Our target is the EIIB domain of the lactose-specific EIICB component from Lacticaseibacillus casei, part of the phosphotransferase system that couples sugar uptake to phosphorylation. The site combines a glycine-rich loop, a neighboring loop and a helical surface bearing both hydrophobic and charged side chains.

Here is the target: EVDVLVLCAGGGTSGILANALNKLSKERGLKLSAAARAYGQDMDLIKDMNMVILAPQMESMKGNLKKITDKYGVKLVTTTGRQYIELTNNGDMALDFVESNL

And here is our starting minibinder, 91 residues long: MLSKERITELYEEFAKGATDHNIFIDEDGNLVVEFFLAVPANGDPGSSERELRYAEFTFDKDTYKLTEAYMRPGNNPVAVQFMEDFKEEVQ

Computed backbone of the complex, before any changes:
Amino acid sequence: EVDVLVLCAGGGTSGILANALNKLSKERGLKLSAAARAYGQDMDLIKDMNMVILAPQMESMKGNLKKITDKYGVKLVTTTGRQYIELTNNGDMALDFVESNL
Amino acid sequence: MLSKERITELYEEFAKGATDHNIFIDEDGNLVVEFFLAVPANGDPGSSERELRYAEFTFDKDTYKLTEAYMRPGNNPVAVQFMEDFKEEVQ
């Protein structure tokens, strides 16, 4: 199973992307699960993930987060705002994004 | 003509009505303001699903004139008004 964590600043935008991924994963019978958290919330989850997608407004935390993801061998992927909005509104693009960054 | 300080003030005011937001300097030195708005899916106020709407406004590093307004409000009237209001304030 591919386990993905989407991190945002706390406004809940990561939940929209995670829901898009989970919905499409369920519809197609894929082995992918996505969770969403605000940065700082339940960060112990990272050790159990294959990938962390960092929402664009959290770019300043990339350095700190990379230390954590490197420690656990977890892929850290950043996004631009334009890229992030396309992923949240197009589940196929979001799946392709996850696959291409594994 | 706007200053960096005035753009920052407008950003802070509009950020109060956004789901997420950021202000930063891009690779070319330009000032960038972005807003995320979570709205009911497909323009349906009864929908439990949320969609994101997004706008990004880029300001020239030397003049602070608006050089690009990347707006994706879709058909949501609140998102349209929010983004058009900000654009009007910074033009």

All the structures and binding effects we will discuss are computed, and none has been tested at the bench.

The binder approaches with its sheet. Its Thr19, Asp20, Asn22 and Phe36 lie near the target's loops, while its Arg50, Leu52 and Tyr54 rest against the helices. Its Glu56, Glu68 and Tyr70 gather around target Arg82. Each step makes replacements in the best design so far, which we will call the template.

We begin with E49D/E56Q/Y70E/R72L, and the prediction, in summary, is a setback. In the template's sheet, Glu56 forms a salt bridge with target Arg82, and Tyr70 leans against that same arginine. The variant has no reliable placement. Losing those partners may matter, but we cannot separate them from the other replacements.

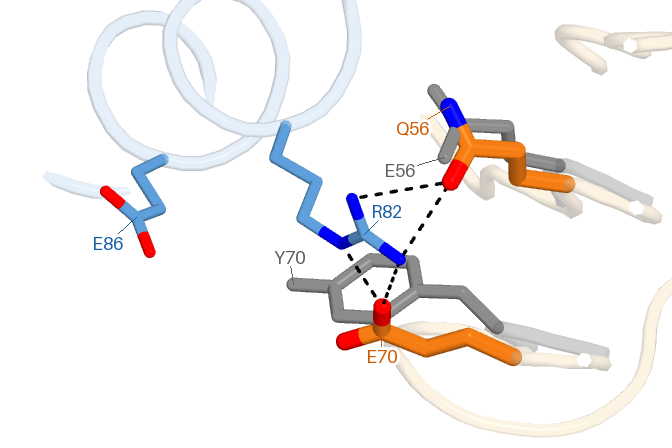
Y70E and E56Q near target Arg82 and Glu86, with old side chains gray, new ones orange and target residues blue. Here and below, any dashes link polar atoms that lie close in one sampled model; some don't hold up in repeat predictions, and the text doesn't count them.

The D20M change is predicted to help binding. Asp20, on the binder's first strand, hydrogen-bonds to target Gln57. Methionine gives up that bond but nestles against target Thr13, Ala55, Pro56, Gln57 and Tyr84. Its longer, flexible side chain probably fills space that aspartate leaves open. This becomes the template.

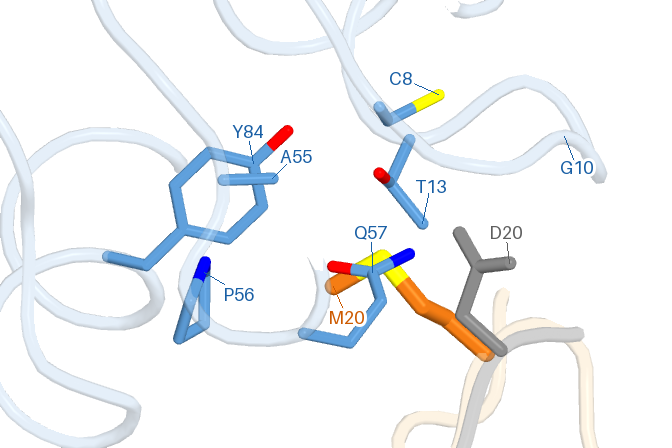
D20M among target Thr13, Ala55, Pro56, Gln57 and Tyr84.

The S48P/R72K variant's modeled engagement with the target likely remains steady. Binder position 48, in a loop, makes no lasting contact either way, and lysine at 72 only grazes target Ile85, as arginine does. We keep the template.

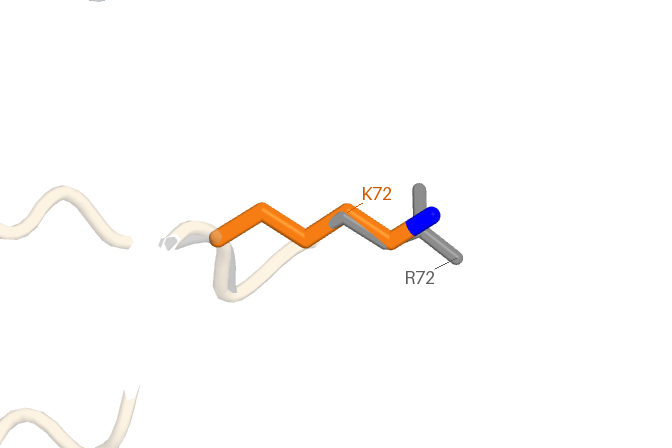
R72K, with no target residue near enough to draw.

The predicted effect of K4A/M20D/N30D/P73I on binding is severely detrimental. The binder gives up Met20, with its broad packing, and Pro73, a loop residue resting on target Ile85, and no convincing complex emerges. Its Lys4 and Asn30 have no regular target partners, though replacing them could act indirectly.

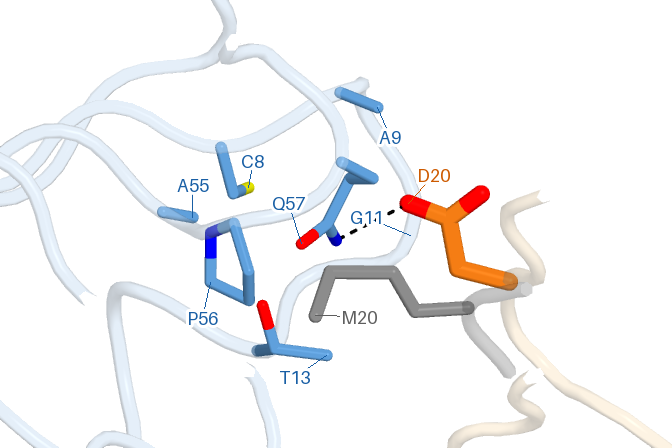
M20D beside target Cys8, Thr13, Pro56 and Gln57.

For T19D/M20D/I23L/Q81K, the computed verdict is a setback. Binder Asp20 hydrogen-bonds to target Thr13, Gln57 and the Gly11 backbone, but lacks methionine's packing against Ala55, Pro56 and Tyr84. Binder position 19 also loosens its touch on Gly11, while 23 and 81 stay off the interface. The new bonds apparently fail to repay the losses.

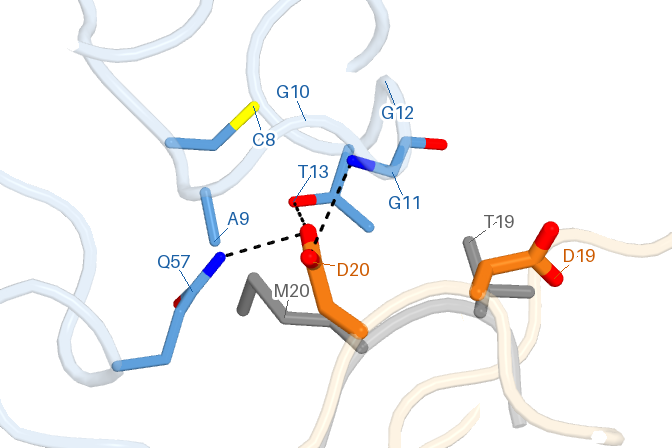
M20D and T19D near target Gly11, Thr13 and Gln57.

The P73E change is expected to be neutral for binding. Glutamate loses proline's contact with target Ile85, while binder Arg72 gains a salt bridge to target Glu86. These and other shifts may cancel out, and the template stands.

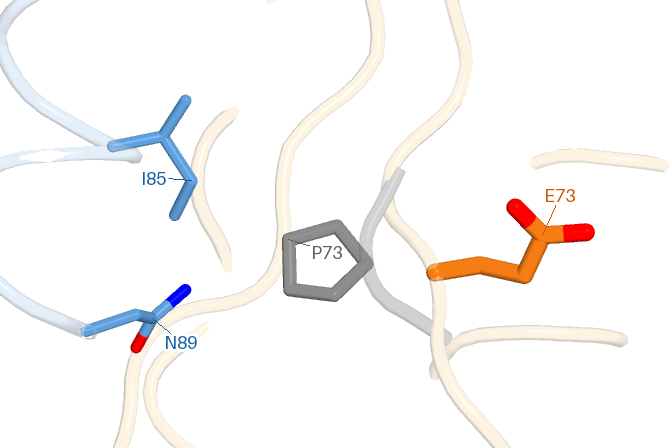
P73E with target Ile85 and Asn89.

With E34Y/E51Q/L52S/Y54H, modeled engagement likely fades sharply. On the template's third strand, Leu52 sits against target Thr13, Ile16, Ile85 and Thr88, and Tyr54 covers Gly81, Arg82 and Ile85. The variant cannot be placed with confidence. Serine and histidine are smaller and more polar than the residues they replace, so lost hydrophobic cover is a plausible cause, though neither is tested alone.

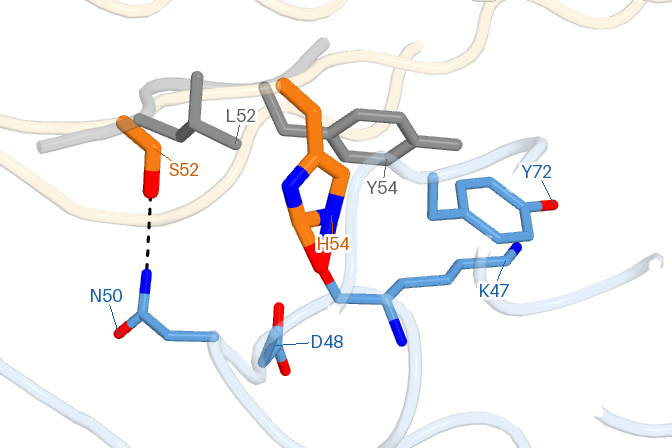
L52S and Y54H with target Lys47, Asp48, Asn50 and Tyr72, the old binder overlaid on the new pose.

The computed effect of M20L/Y54W is strongly detrimental. Branched leucine replaces the flexible methionine beside the target's loops, and bulkier tryptophan replaces the tyrosine against its helical surface. Either could fit poorly, but without a dependable pose we cannot say which.

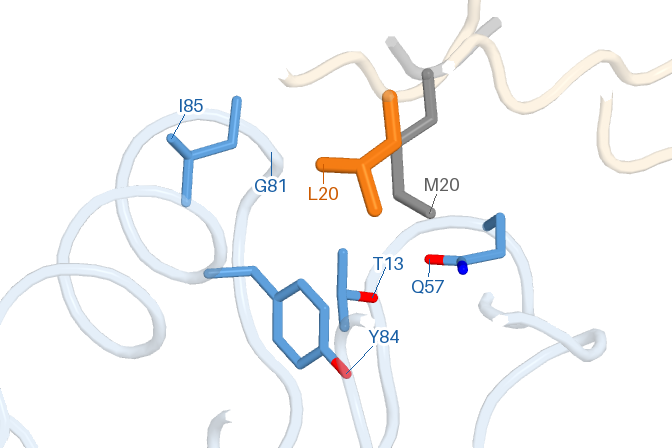
M20L with target Thr13, Gln57 and Tyr84, the old binder overlaid on the new pose.

We can sum up M20D/P73I as a predicted setback. Binder Asp20 retreats to contact with target Gln57 alone, and Ile73 does not take over proline's contact with target Ile85. Gains elsewhere, including a hydrogen bond from binder Asn22 to the target's Pro56 backbone, seem insufficient to compensate.

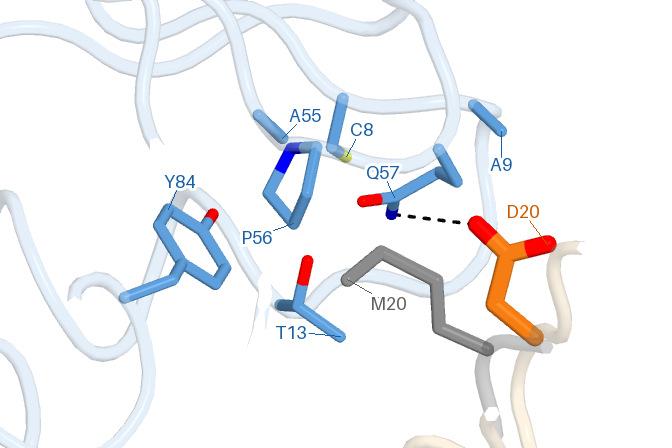
M20D with target Thr13, Pro56, Gln57 and Tyr84.

The M20Y/P73V change is predicted to hurt binding badly. Both of the original residues touch the target, and the variant finds no well-defined position. A rigid aromatic ring may be too bulky for the space Met20 occupies near target Thr13 and Gln57, although losing binder Pro73 could contribute.

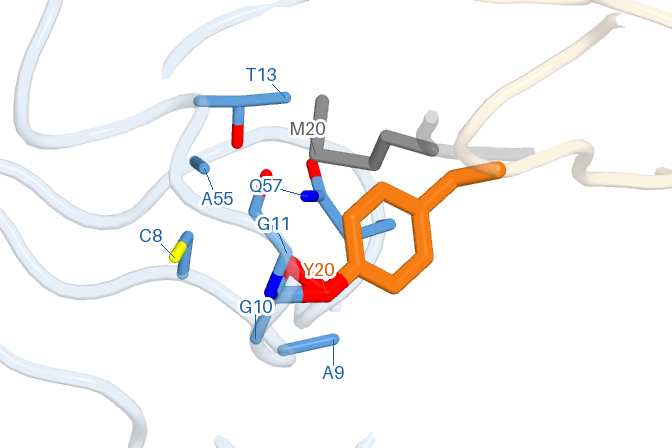
M20Y near target Cys8, Gly11, Thr13 and Gln57.

The T19D/M20D/R72K/E84K variant's engagement likely fades, according to the model. Binder Asp19 makes a backbone hydrogen bond with target Gly11, and Asp20 bonds to Thr13, Gln57 and the backbone of Gly10 and Gly11. The new lysines add no contacts. Burying a charge means stripping away water, and these bonds may not cover both that cost and methionine's lost packing.

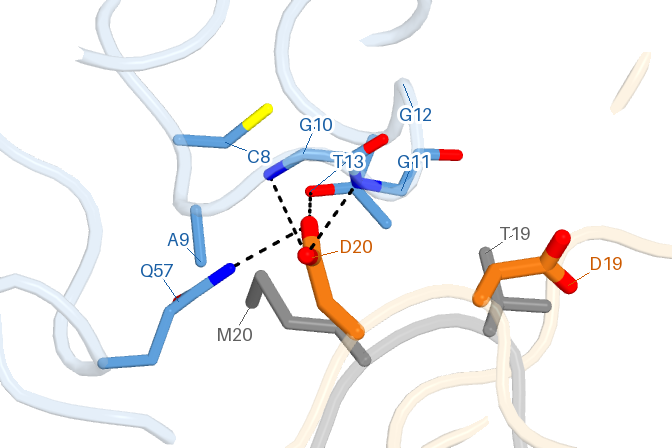
M20D and T19D beside target Gly10, Gly11, Thr13 and Gln57.

The expected effect of N22T on binding is neutral. On the binder's first strand, threonine lies against target Gln57 just as asparagine does, suggesting that either small polar side chain will serve. The template keeps Asn22.

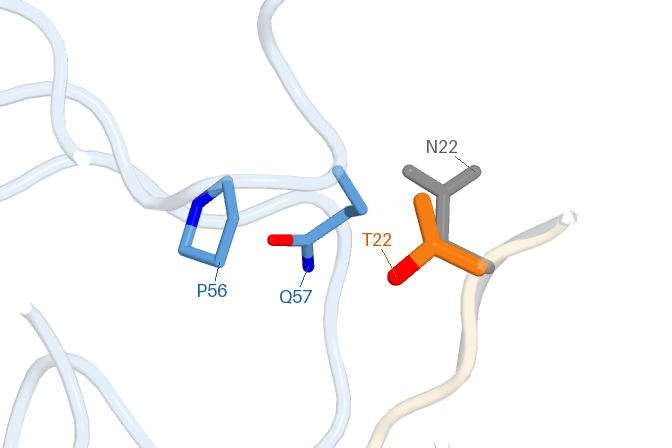
N22T next to target Pro56 and Gln57.

In summary, T19D/M20E/F35L/P73N is predicted to be a neutral change. Binder Glu20 reaches target Cys8 and hydrogen-bonds to Gln57 and the backbone of Ala9 and Gly10. Meanwhile, binder positions 19 and 73 lose their contacts, and Phe36, next to the new Leu35, lets go of target Pro56, Gly81 and Tyr84. Gains and losses may balance, and we carry nothing forward.

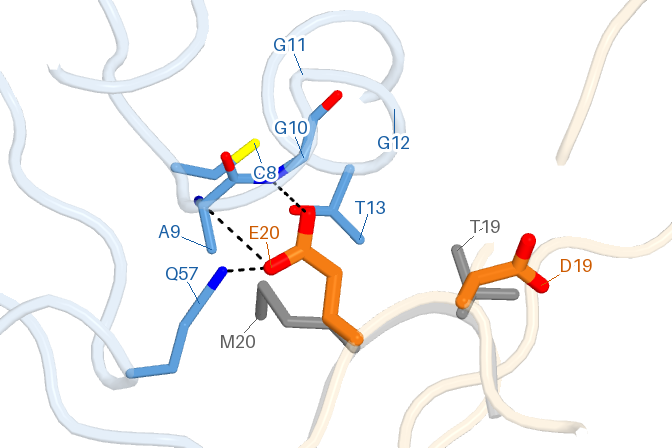
M20E and T19D with target Cys8, Ala9, Gly10 and Gln57.

The G17D/M20E/S48P/R72K change helps predicted binding. Where methionine offers only packing, binder Glu20 hydrogen-bonds to the target backbone at Gly10, Gly11, Gly12 and Thr13, and to the Thr13 and Gln57 side chains, while lying against Cys8 and Ala9. A run of backbone NH groups is a natural cradle for a negative charge, and glutamate, one carbon longer than aspartate, may settle into it more fully.

Binder positions 17 and 48 make no lasting contact, and S48P/R72K is neutral in its earlier test. That makes Glu20 the likeliest contributor, but we cannot exclude Asp17, and the previous step shows that glutamate does not guarantee a gain. All four replacements enter the template.

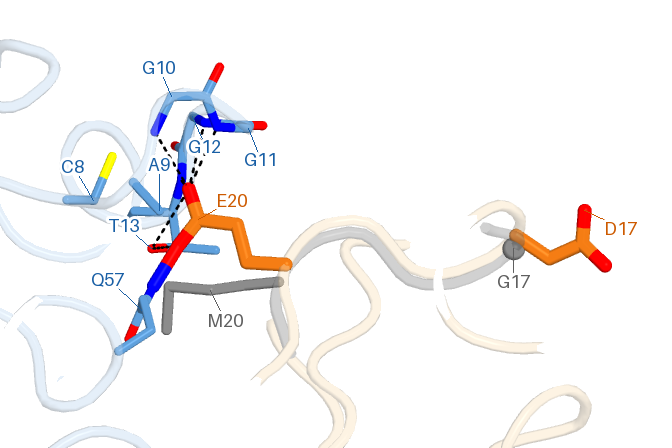
M20E and G17D with target Cys8 through Thr13 and Gln57.

With T19H/F36S/E49W/E68Y, computed engagement likely fades drastically. This removes the binder's Phe36 ring from target Pro56 and Tyr84, along with the charges that pair Glu49 with target Lys23 and Glu68 with target Arg82. It also enlarges the residue beside target Gly11. No trustworthy arrangement results, and the blame could be shared.

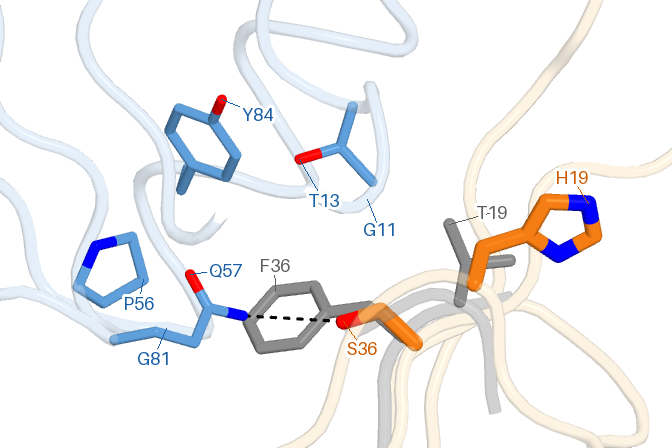
F36S and T19H with target Gly11, Pro56 and Tyr84.

The modeled effect of E20L/R53F on binding is detrimental. Binder Leu20 still touches target Thr13 and Gln57, but its side chain cannot accept the loop's hydrogen bonds. Binder position 53 merely brushes target Ile85 before and after, so the missing carboxylate is the more probable explanation.

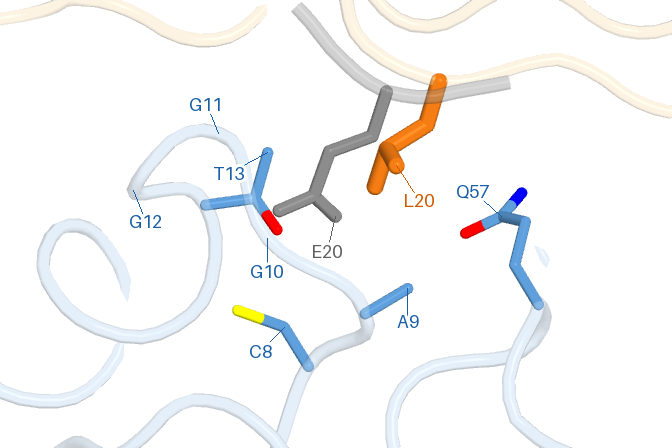
E20L beside target Cys8 through Thr13 and Gln57.

For D62E/M71Y, the predicted result is an improvement. Neither binder position, 62 in a loop or 71 on the fourth strand, holds onto the target before or after. Elsewhere, binder Phe36 regains target Gly81 and Pro73 loses target Ile85, but the contacts do not really explain the gain. Both replacements join the template.

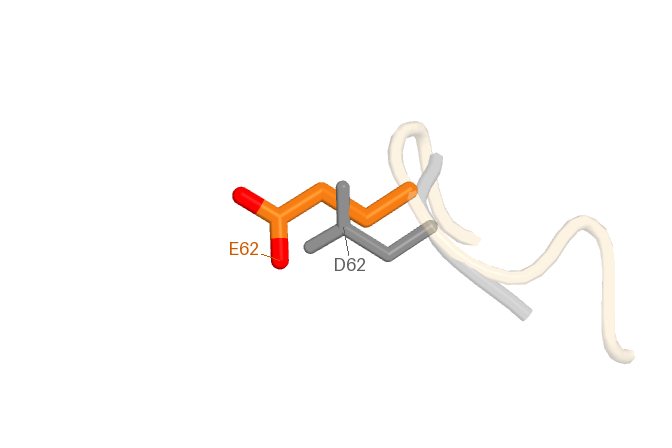
D62E, with no target residue close enough to show.

The T19N change is predicted to be neutral for binding. Binder Thr19 rests against target Gly11, whereas asparagine hydrogen-bonds to that residue's backbone. A salt bridge also appears between binder Glu49 and target Lys23, yet the trade seems even, and we keep threonine.

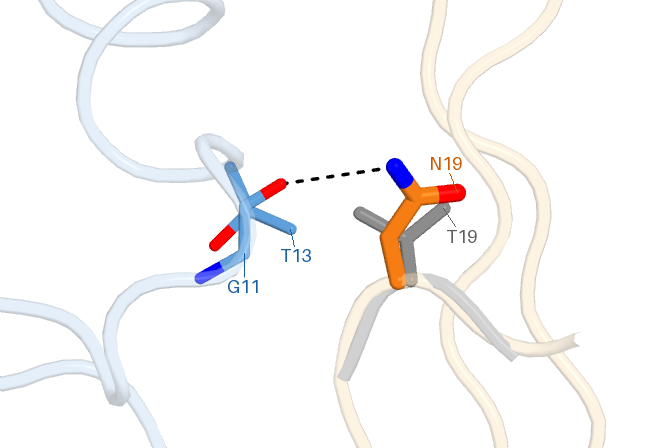
T19N near target Gly11 and Thr13.

Our best design is therefore the template carrying G17D/D20E/S48P/D62E/M71Y/R72K relative to the start, and it is predicted to bind far better than that starting design.

Here is its sequence: MLSKERITELYEEFAKDATEHNIFIDEDGNLVVEFFLAVPANGDPGSPERELRYAEFTFDKETYKLTEAYYKPGNNPVAVQFMEDFKEEVQ

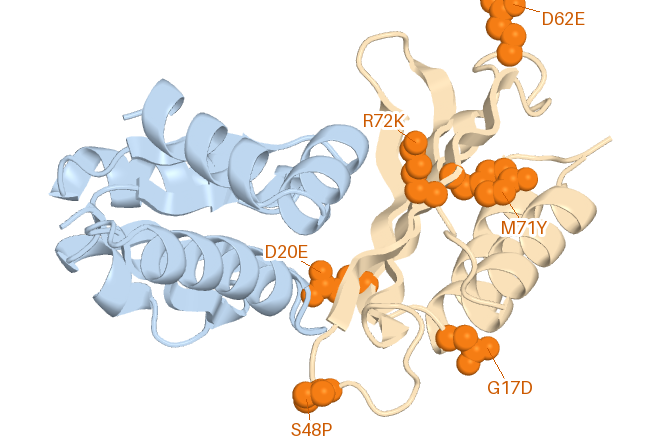
The whole final complex, with the target pale blue, the binder pale orange and side chains that differ from the start as orange spheres.

So what does this target want? At binder position 20, the predictions favor a glutamate that reaches the backbone of the glycine-rich loop, with methionine as an alternative that relies on packing. Variants that put aspartate, leucine or tyrosine there all fare worse, though always alongside other replacements. Nearby, positions 19 and 22 accept either threonine or asparagine.

Across the rest of the sheet, the favored designs keep aromatic Phe36 against target Pro56 and Tyr84, and hydrophobic Leu52 and aromatic Tyr54 over the helices. They meet target Arg82 with acidic Glu56 and Glu68 and the ring of Tyr70. The evidence here comes from grouped replacements, but it argues against making those hydrophobic residues small and polar, enlarging Tyr54, or taking away the arginine's acidic partners.